# Fitting a Helical Minibinder to an HNH Nuclease Domain-Containing Protein

A binder at this site has to satisfy two kinds of chemistry at once. The target, an HNH nuclease domain-containing protein, presents nonpolar side chains that favor burial, close beside basic and polar groups that need water or a partner. The problem is to cover the former without stranding the latter, here with an 84-residue minibinder.

Target sequence: MQKGQRLWSREELILAINLYCKLPFGKIHTRNQDVINLAKLINRTPGSVAYKLVNFASLDPSLQARGIKGAYNTSKLDRAVWEDFYQNWEEAAYQSEILLDKYRNGLSIQNQENTASLKEGKDQSILSKTRINQHFFRNTILASYNNTCCITGIQEKELLIAGHILPWSQSKENRLNPRNGLLINNLHDKAFENGLFTITPDYRIVVSNRLRLSKSSAIKSFFLTYHDKQIILPSKFLPDPEFLKYHNKERFRE

Starting binder: MTKEEKDKKFYKEILKKILKLIKKADKPNQESIKKIEDIIKNDDLDKQTLRELLIYVKVSEFGKLKDMEEYDKLMDELYDRIQK

The two are predicted to dock like this:
Amino acid sequence: MQKGQRLWSREELILAINLYCKLPFGKIHTRNQDVINLAKLINRTPGSVAYKLVNFASLDPSLQARGIKGAYNTSKLDRAVWEDFYQNWEEAAYQSEILLDKYRNGLSIQNQENTASLKEGKDQSILSKTRINQHFFRNTILASYNNTCCITGIQEKELLIAGHILPWSQSKENRLNPRNGLLINNLHDKAFENGLFTITPDYRIVVSNRLRLSKSSAIKSFFLTYHDKQIILPSKFLPDPEFLKYHNKERFRE
Amino acid sequence: MTKEEKDKKFYKEILKKILKLIKKADKPNQESIKKIEDIIKNDDLDKQTLRELLIYVKVSEFGKLKDMEEYDKLMDELYDRIQK
Repeated sequence: MQKGQRLWSREELILAINLYCKLPFGKIHTRNQDVINLAKLINRTPGSVAYKLVNFASLDPSLQARGIKGAYNTSKLDRAVWEDFYQNWEEAAYQSEILLDKYRNGLSIQNQENTASLKEGKDQSILSKTRINQHFFRNTILASYNNTCCITGIQEKELLIAGHILPWSQSKENRLNPRNGLLINNLHDKAFENGLFTITPDYRIVVSNRLRLSKSSAIKSFFLTYHDKQIILPSKFLPDPEFLKYHNKERFRE
Repeated sequence: MTKEEKDKKFYKEILKKILKLIKKADKPNQESIKKIEDIIKNDDLDKQTLRELLIYVKVSEFGKLKDMEEYDKLMDELYDRIQK
């Protein structure tokens, strides 16, 4: 932070957390174009932005569990804004994307939003919110896993989805919670959803007996090779062990 | 030399350079030094271990080194190589 720099506002912190979620952890540095772009948007240096993003990482419970020491230079406001995301991911993610759009496009787009019609504006706003949140969740999970399938290591994004540990219908409050997400290829996601394998709270893959008894060489190759191996862990938002316990008990089939 | 042996040699070389930069700080972080030294000594150069190290070092050392530009460059090289 340059000398004489102003305190971080709530809006600036929301934008920083938005970027933290969507940026692969190893790309948090001053030369990253998204870091540079945010710095320009809020009239700060890239170093100031990168430092703030690293400070937010120290608040991440999954990083704390990995032995990362506590926050170094976080303010009360930093923690409050961080906790707002964790209290309601759906609303916080949406509002952060709306705020980002306002900063990128200036005030002219906001004036049009203020004149939206009653019914049609609401319907388009609901559809926009759903798309914005789906994009946010996918981008966050892609970034957390550095575009790498947690089972196979596949990095072709076209083959990967942001899957859910707790099913969409089971937990409304966790639908956008990144700790409820896995970056996973479509075949393994389908198998996970159908309980043909699970992931233990210590992140090991357990393949069902149904698949282990299969005579298919493809099933052996695609699933049995991963049995009892640890998943490729994300750098942020480590899967919540309680969500994994649910899948183990309620979804996994012997 | 296999790809795995080439990768491990590359990781070890980069870690030694990063270690030198950390040791040059005004107040070198002894925990970071020990973690890197233990990984090199024990030859614990698998990708998962290195990913965990990168997370720790990034949080612990950011903004604390005299040559942050060279540090960031080395961290980028390591991060990119681990992904391949």

Every structure and every effect on binding described here comes from computation, not experiment.

In the starting model, the binder's helix 3 lies against the target's Phe25 and Ile68, and the following loop reaches the target's Ala50, Tyr51 and Val54. Binder helix 4 runs along the target's Gly26, Lys27, His29 and Asn146. Each trial modifies the running best, initially the starting binder, and all substitutions are in the binder.

## The face of helix 4

Trial 1 puts D72Y into the binder, and predicted affinity for the target falls. Asp72 rests against the target's His29, but the variant cannot be placed reliably, so the contacts of Tyr72 are unknown. The aspartate stays.

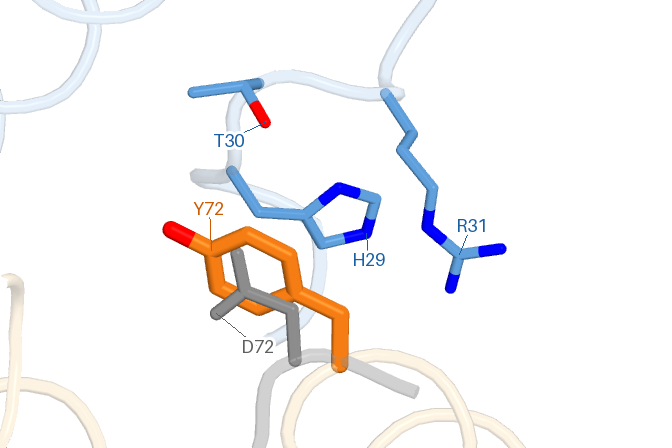
D72Y near the target's His29, Thr30 and Arg31, with the old side chain in gray, the new one in orange and target residues in blue. Each close-up shows one of several predicted models, with close polar atoms joined by dashes; only those that persist from model to model count as bonds in the text.

In trial 2, the Y79W variant should bind more tightly than the running best, according to the prediction. Tyr79 lies against the target's Gly26, Lys27 and Asn146 and hydrogen-bonds to Asn146. Trp79 gives up that bond and the Lys27 contact but reaches the target's Ser235. Glycine leaves the backbone exposed, and a broad indole may cover it better than a smaller ring. Y79W is carried forward.

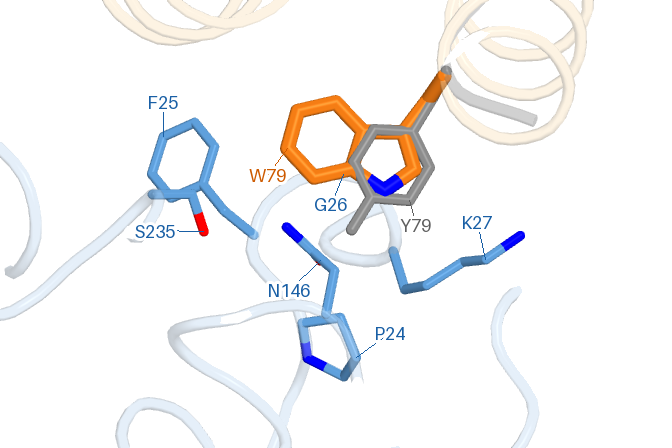
Y79W with the target's Phe25, Gly26, Lys27, Asn146 and Ser235.

Introduced together in trial 3, E31D, M68D and W79D produce a predicted loss in binding. On helix 2, Asp31 loses the salt bridge that Glu31 makes with the target's Lys69. Asp68, replacing a methionine with no lasting contact, only grazes the target's Arg31, and Asp79 merely brushes Gly26 and Asn146 where the indole lay. Either the lost bridge or the lost ring could be responsible, and the set is dropped.

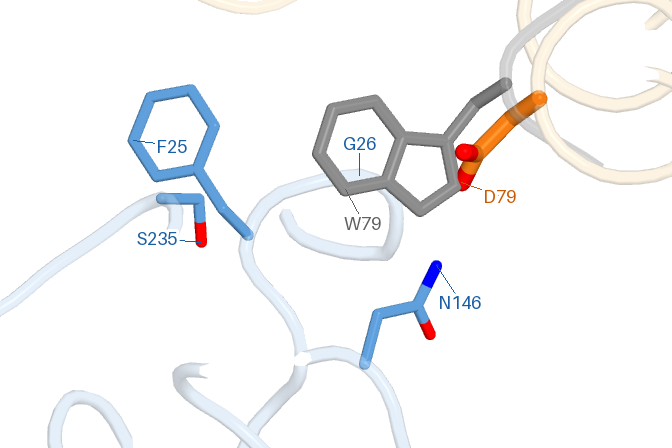
W79D with the target's Phe25, Gly26, Asn146 and Ser235.

Trial 4 sets W79F against the running best, and the predicted advantage goes to the running best. Phe79 touches the target's Phe25 and Gly26 but no longer reaches Asn146 or Ser235. Aromatic character alone appears insufficient, and Trp79 remains.

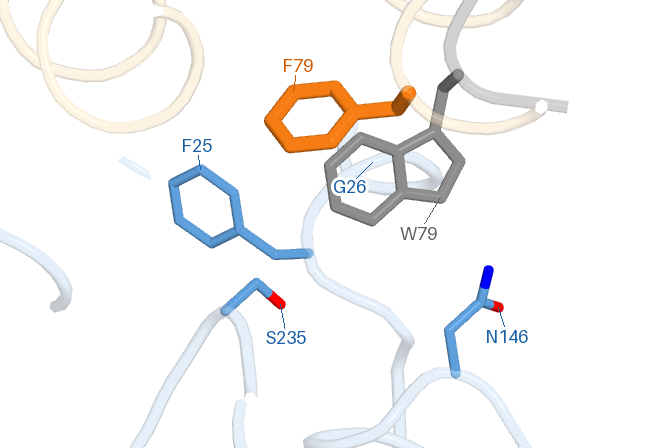
W79F beside the target's Phe25, Gly26, Asn146 and Ser235.

## Helix 3, its loop and their neighbors

With V59L included in trial 5, the binder is expected to track the running best closely. Val59 contacts the target's Ile68, whereas Leu59 meets the target's Phe25 and Ala57. One nonpolar contact seems to substitute for another, and valine is retained.

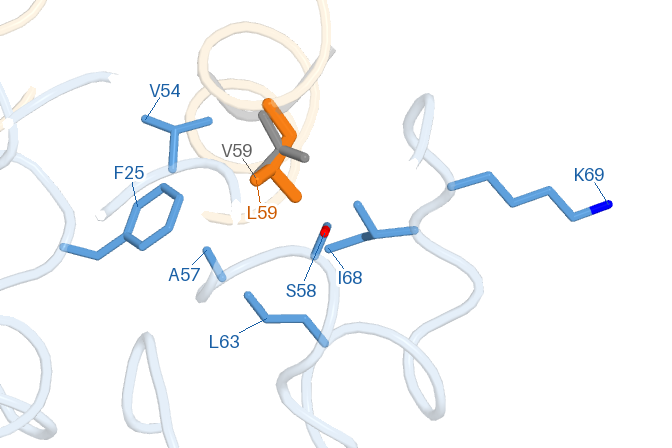
V59L among the target's Phe25, Val54, Ala57, Leu63 and Ile68.

With F62L in trial 6, the modelled association seems to improve. From the loop, Phe62 touches the target's Ala50, Tyr51 and Val54. Leu62 keeps Tyr51 and Val54 and exchanges Ala50 for the target's Asn55 and Tyr72. A branched aliphatic side chain may settle against this helical surface more easily than a rigid ring. F62L joins the running best.

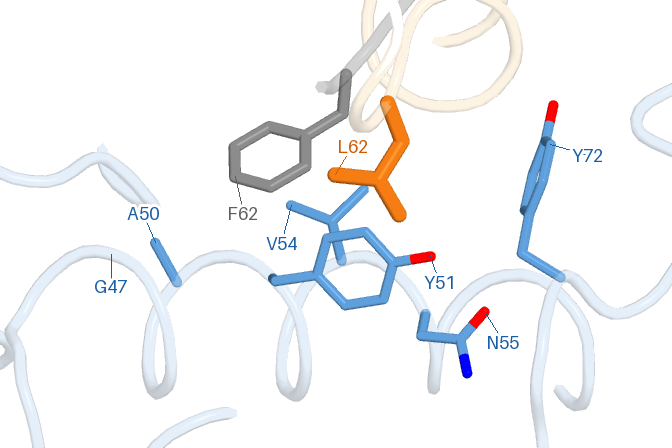
F62L with the target's Ala50, Tyr51, Val54, Asn55 and Tyr72.

When I55L goes into the binder in trial 7, predicted affinity falls sharply. Both isomers contact the target's Phe25, Ile68 and Ser235, so their own partners do not explain the drop. Elsewhere, the binder's Leu62 loses the target's Asn55 and Trp79 loses Ser235, which may reflect a shift in seating. The substitution is not adopted.

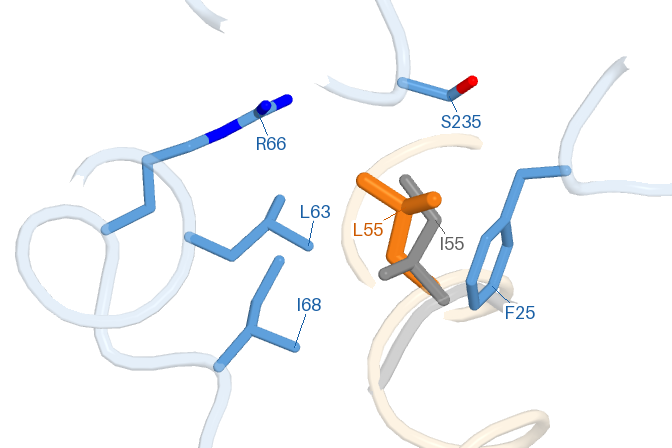
I55L among the target's Phe25, Leu63, Arg66, Ile68 and Ser235.

In trial 8, the variant combining E52M, Y56F and W79D is expected to bind less tightly than the running best. Met52 and Phe56 rest on the target's Arg66 and Ile68, respectively, where their predecessors make only glancing contacts. Asp79 forms a salt bridge with the target's Lys27 and keeps Gly26, but surrenders Phe25, Asn146 and Ser235. Losing the indole is a plausible cause, although this trial cannot separate the substitutions. None is kept.

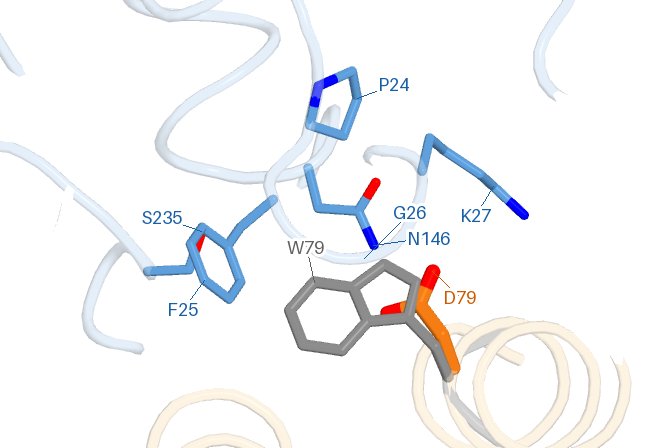
W79D with the target's Phe25, Gly26, Lys27, Asn146 and Ser235.

Introduced into the running best in trial 9, V59F produces a large loss in computed binding. Like valine, Phe59 touches the target's Ile68, and it also reaches Val54, Ser58, Lys69 and Gly70. Wider contact need not mean better fit: the ring may crowd a space that accepts valine or leucine. Val59 stays.

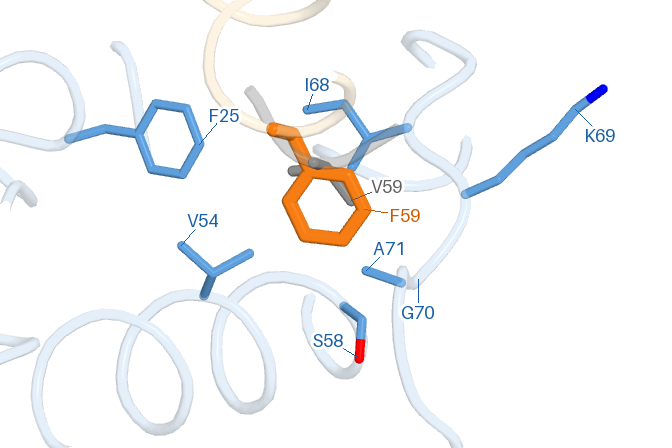
V59F with the target's Val54, Ser58, Ile68, Lys69 and Gly70.

## Across helices 3 and 4

Trial 10 compares I55L, Y56R and M75Y together with the running best, and the predicted advantage goes to the variant. Leu55 keeps the target's Phe25 and Ile68 while trading Ser235 for Arg66. Arg56 hydrogen-bonds to the backbone of the target's Arg66, whereas Tyr56 only skims Gly67 and Ile68. Tyr75 lies on the target's Gly26, where Met75 has no persistent contact, and the binder's Lys58 gains a hydrogen bond to that glycine's backbone.

All three substitutions are carried forward, but none can take individual credit. Since I55L alone fares badly, its effect either depends on its companions or is outweighed by them.

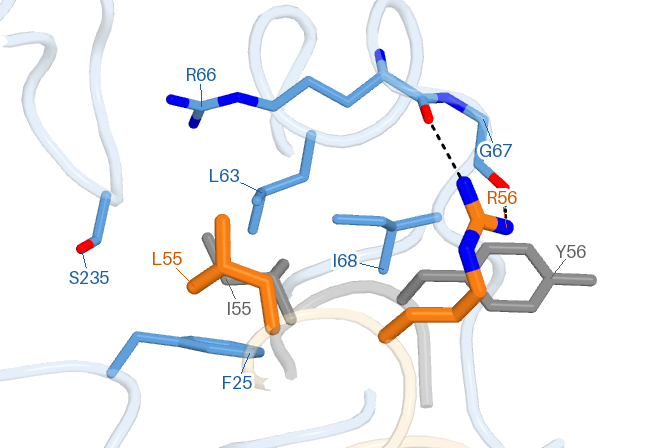
I55L and Y56R with the target's Phe25, Arg66, Gly67, Ile68 and Ser235.

As long as it carries W79F, the binder of trial 11 is predicted to underperform the new running best by a wide margin. Trp79 now spans the target's Gly26, Lys27 and Asn146, while Phe79 retains only Asn146. The smaller ring again seems to cover too little, and tryptophan stays.

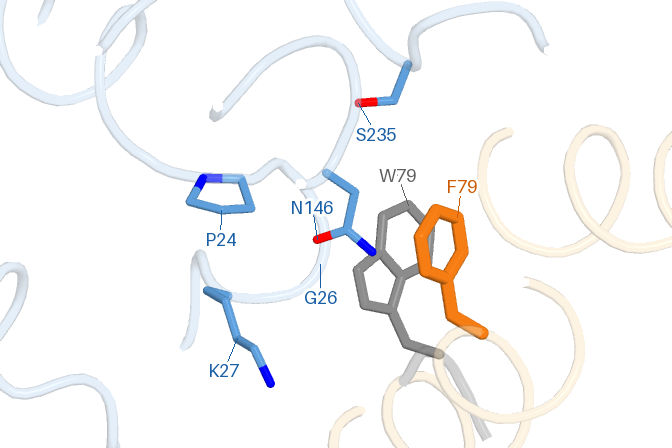
W79F with the target's Gly26, Lys27, Asn146 and Ser235.

With D80M in trial 12, the modelled association seems to deteriorate greatly. Asp80 forms a salt bridge with the target's Lys27, whereas neutral Met80 scarcely reaches the target's Asn146 and Gln155. The binder's Val59 also loses contact with Phe25 and Ile68, suggesting that the charge pair helps seat the wider interface. Asp80 is retained.

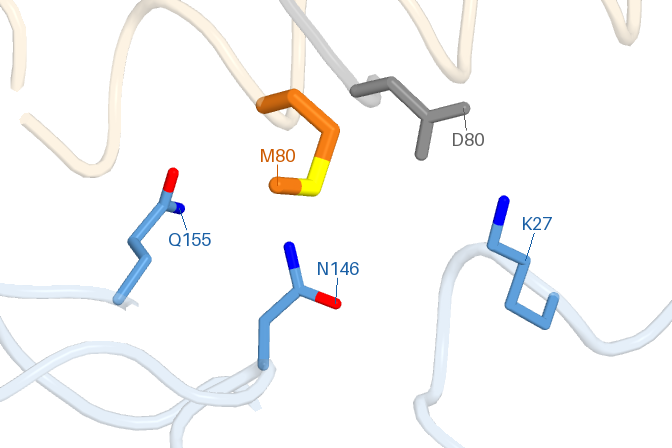
D80M with the target's Lys27, Asn146 and Gln155.

When trial 13 puts E52W into the binder, predicted affinity falls. Glu52 both lies against the target's Arg66 and forms a salt bridge with it. Trp52 still touches Arg66 and adds the target's Leu233 and Leu238, but this nonpolar contact apparently does not repay the lost charge pair. Glu52 remains.

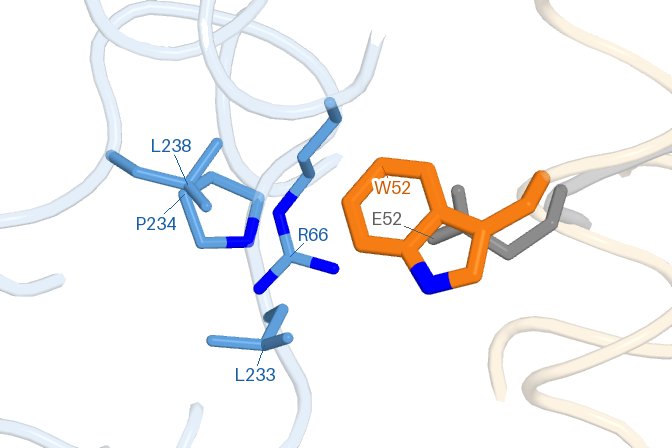
E52W with the target's Arg66, Leu233, Pro234 and Leu238.

The W79Y variant of trial 14 should, by prediction, bind far less tightly than the running best. Both rings touch the target's Gly26, Lys27 and Asn146, so the contacts leave the difference unexplained. The preference for tryptophan agrees with trial 2, and the reversion is discarded.

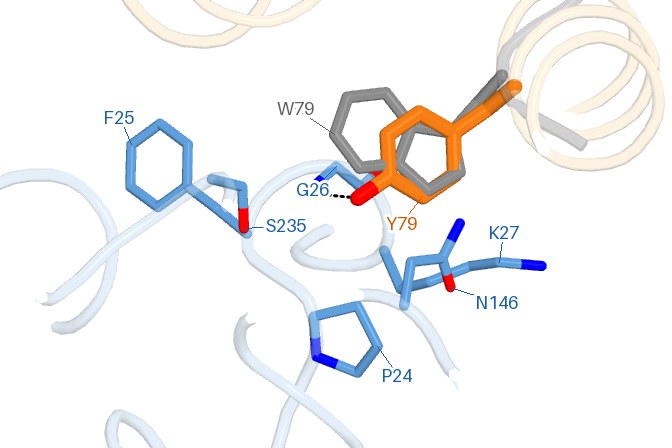
W79Y beside the target's Phe25, Gly26, Lys27, Asn146 and Ser235.

Introduced in trial 15, Y75F produces a large predicted loss in binding. Either ring rests on the target's Gly26, but the binder's Leu55, Lys58 and Trp79 lose contact with the target's Arg66, Val54 and Lys27, respectively. The hydroxyl therefore seems to matter, although no hydrogen bond from it to the target is seen. Tyr75 stays.

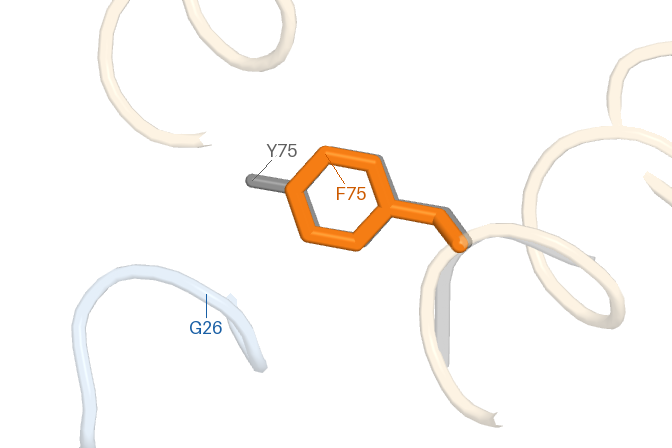
Y75F beside the target's Gly26.

Trial 16 sets V59P against the running best, and the running best holds a large predicted advantage. Val59 now nestles among the target's Phe25, Val54, Ile68 and Gly70. Pro59 has no stable target contact, and the binder adopts a different pose. Proline lacks a backbone amide hydrogen and probably distorts helix 3, so valine is kept.

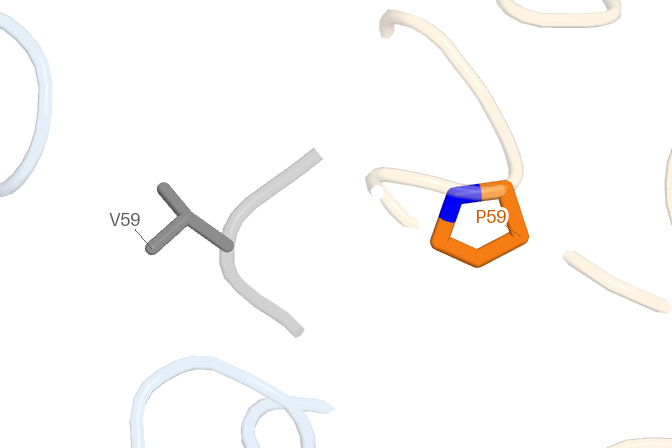
V59P with the previous binder superimposed on the variant's pose, where no target residue is near enough to be drawn.

## The assembled interface

The best design overall is that of trial 10, carrying I55L, Y56R, F62L, M75Y and Y79W. It is predicted to bind far better than the starting binder, and its interface is modelled with confidence.

Final binder: MTKEEKDKKFYKEILKKILKLIKKADKPNQESIKKIEDIIKNDDLDKQTLRELLLRVKVSELGKLKDMEEYDKLYDELWDRIQK

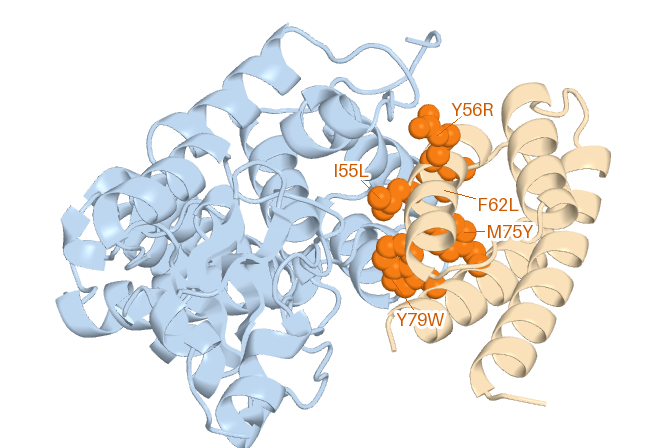
The final complex, with the target in pale blue, the binder in pale orange and side chains that differ from the start as orange spheres.

## What the target asks of a binder

At the nonpolar patch around the target's Phe25, Val54 and Ile68, the predictions favor moderately sized aliphatic side chains: valine or leucine at binder position 59, and leucine at 62. Leu55 is supported only in company with Arg56 and Tyr75. Over the target's Gly26, they favor tyrosine at 75, hydroxyl included, and tryptophan at 79.

Around these, the predictions favor keeping the binder's Glu52 and Asp80 paired with the target's Arg66 and Lys27, and Asp72 beside the target's His29. The binder's Arg56 and Lys58 hydrogen-bond to the target backbone, while Asp76 and Gln83 bond to the target's His29 and Asn146, though no trial isolates their contributions.

The changes to avoid, by these predictions, are smaller rings at 79, phenylalanine or proline at 59, phenylalanine at 75, and bulky uncharged replacements for the acids at 52, 72 and 80.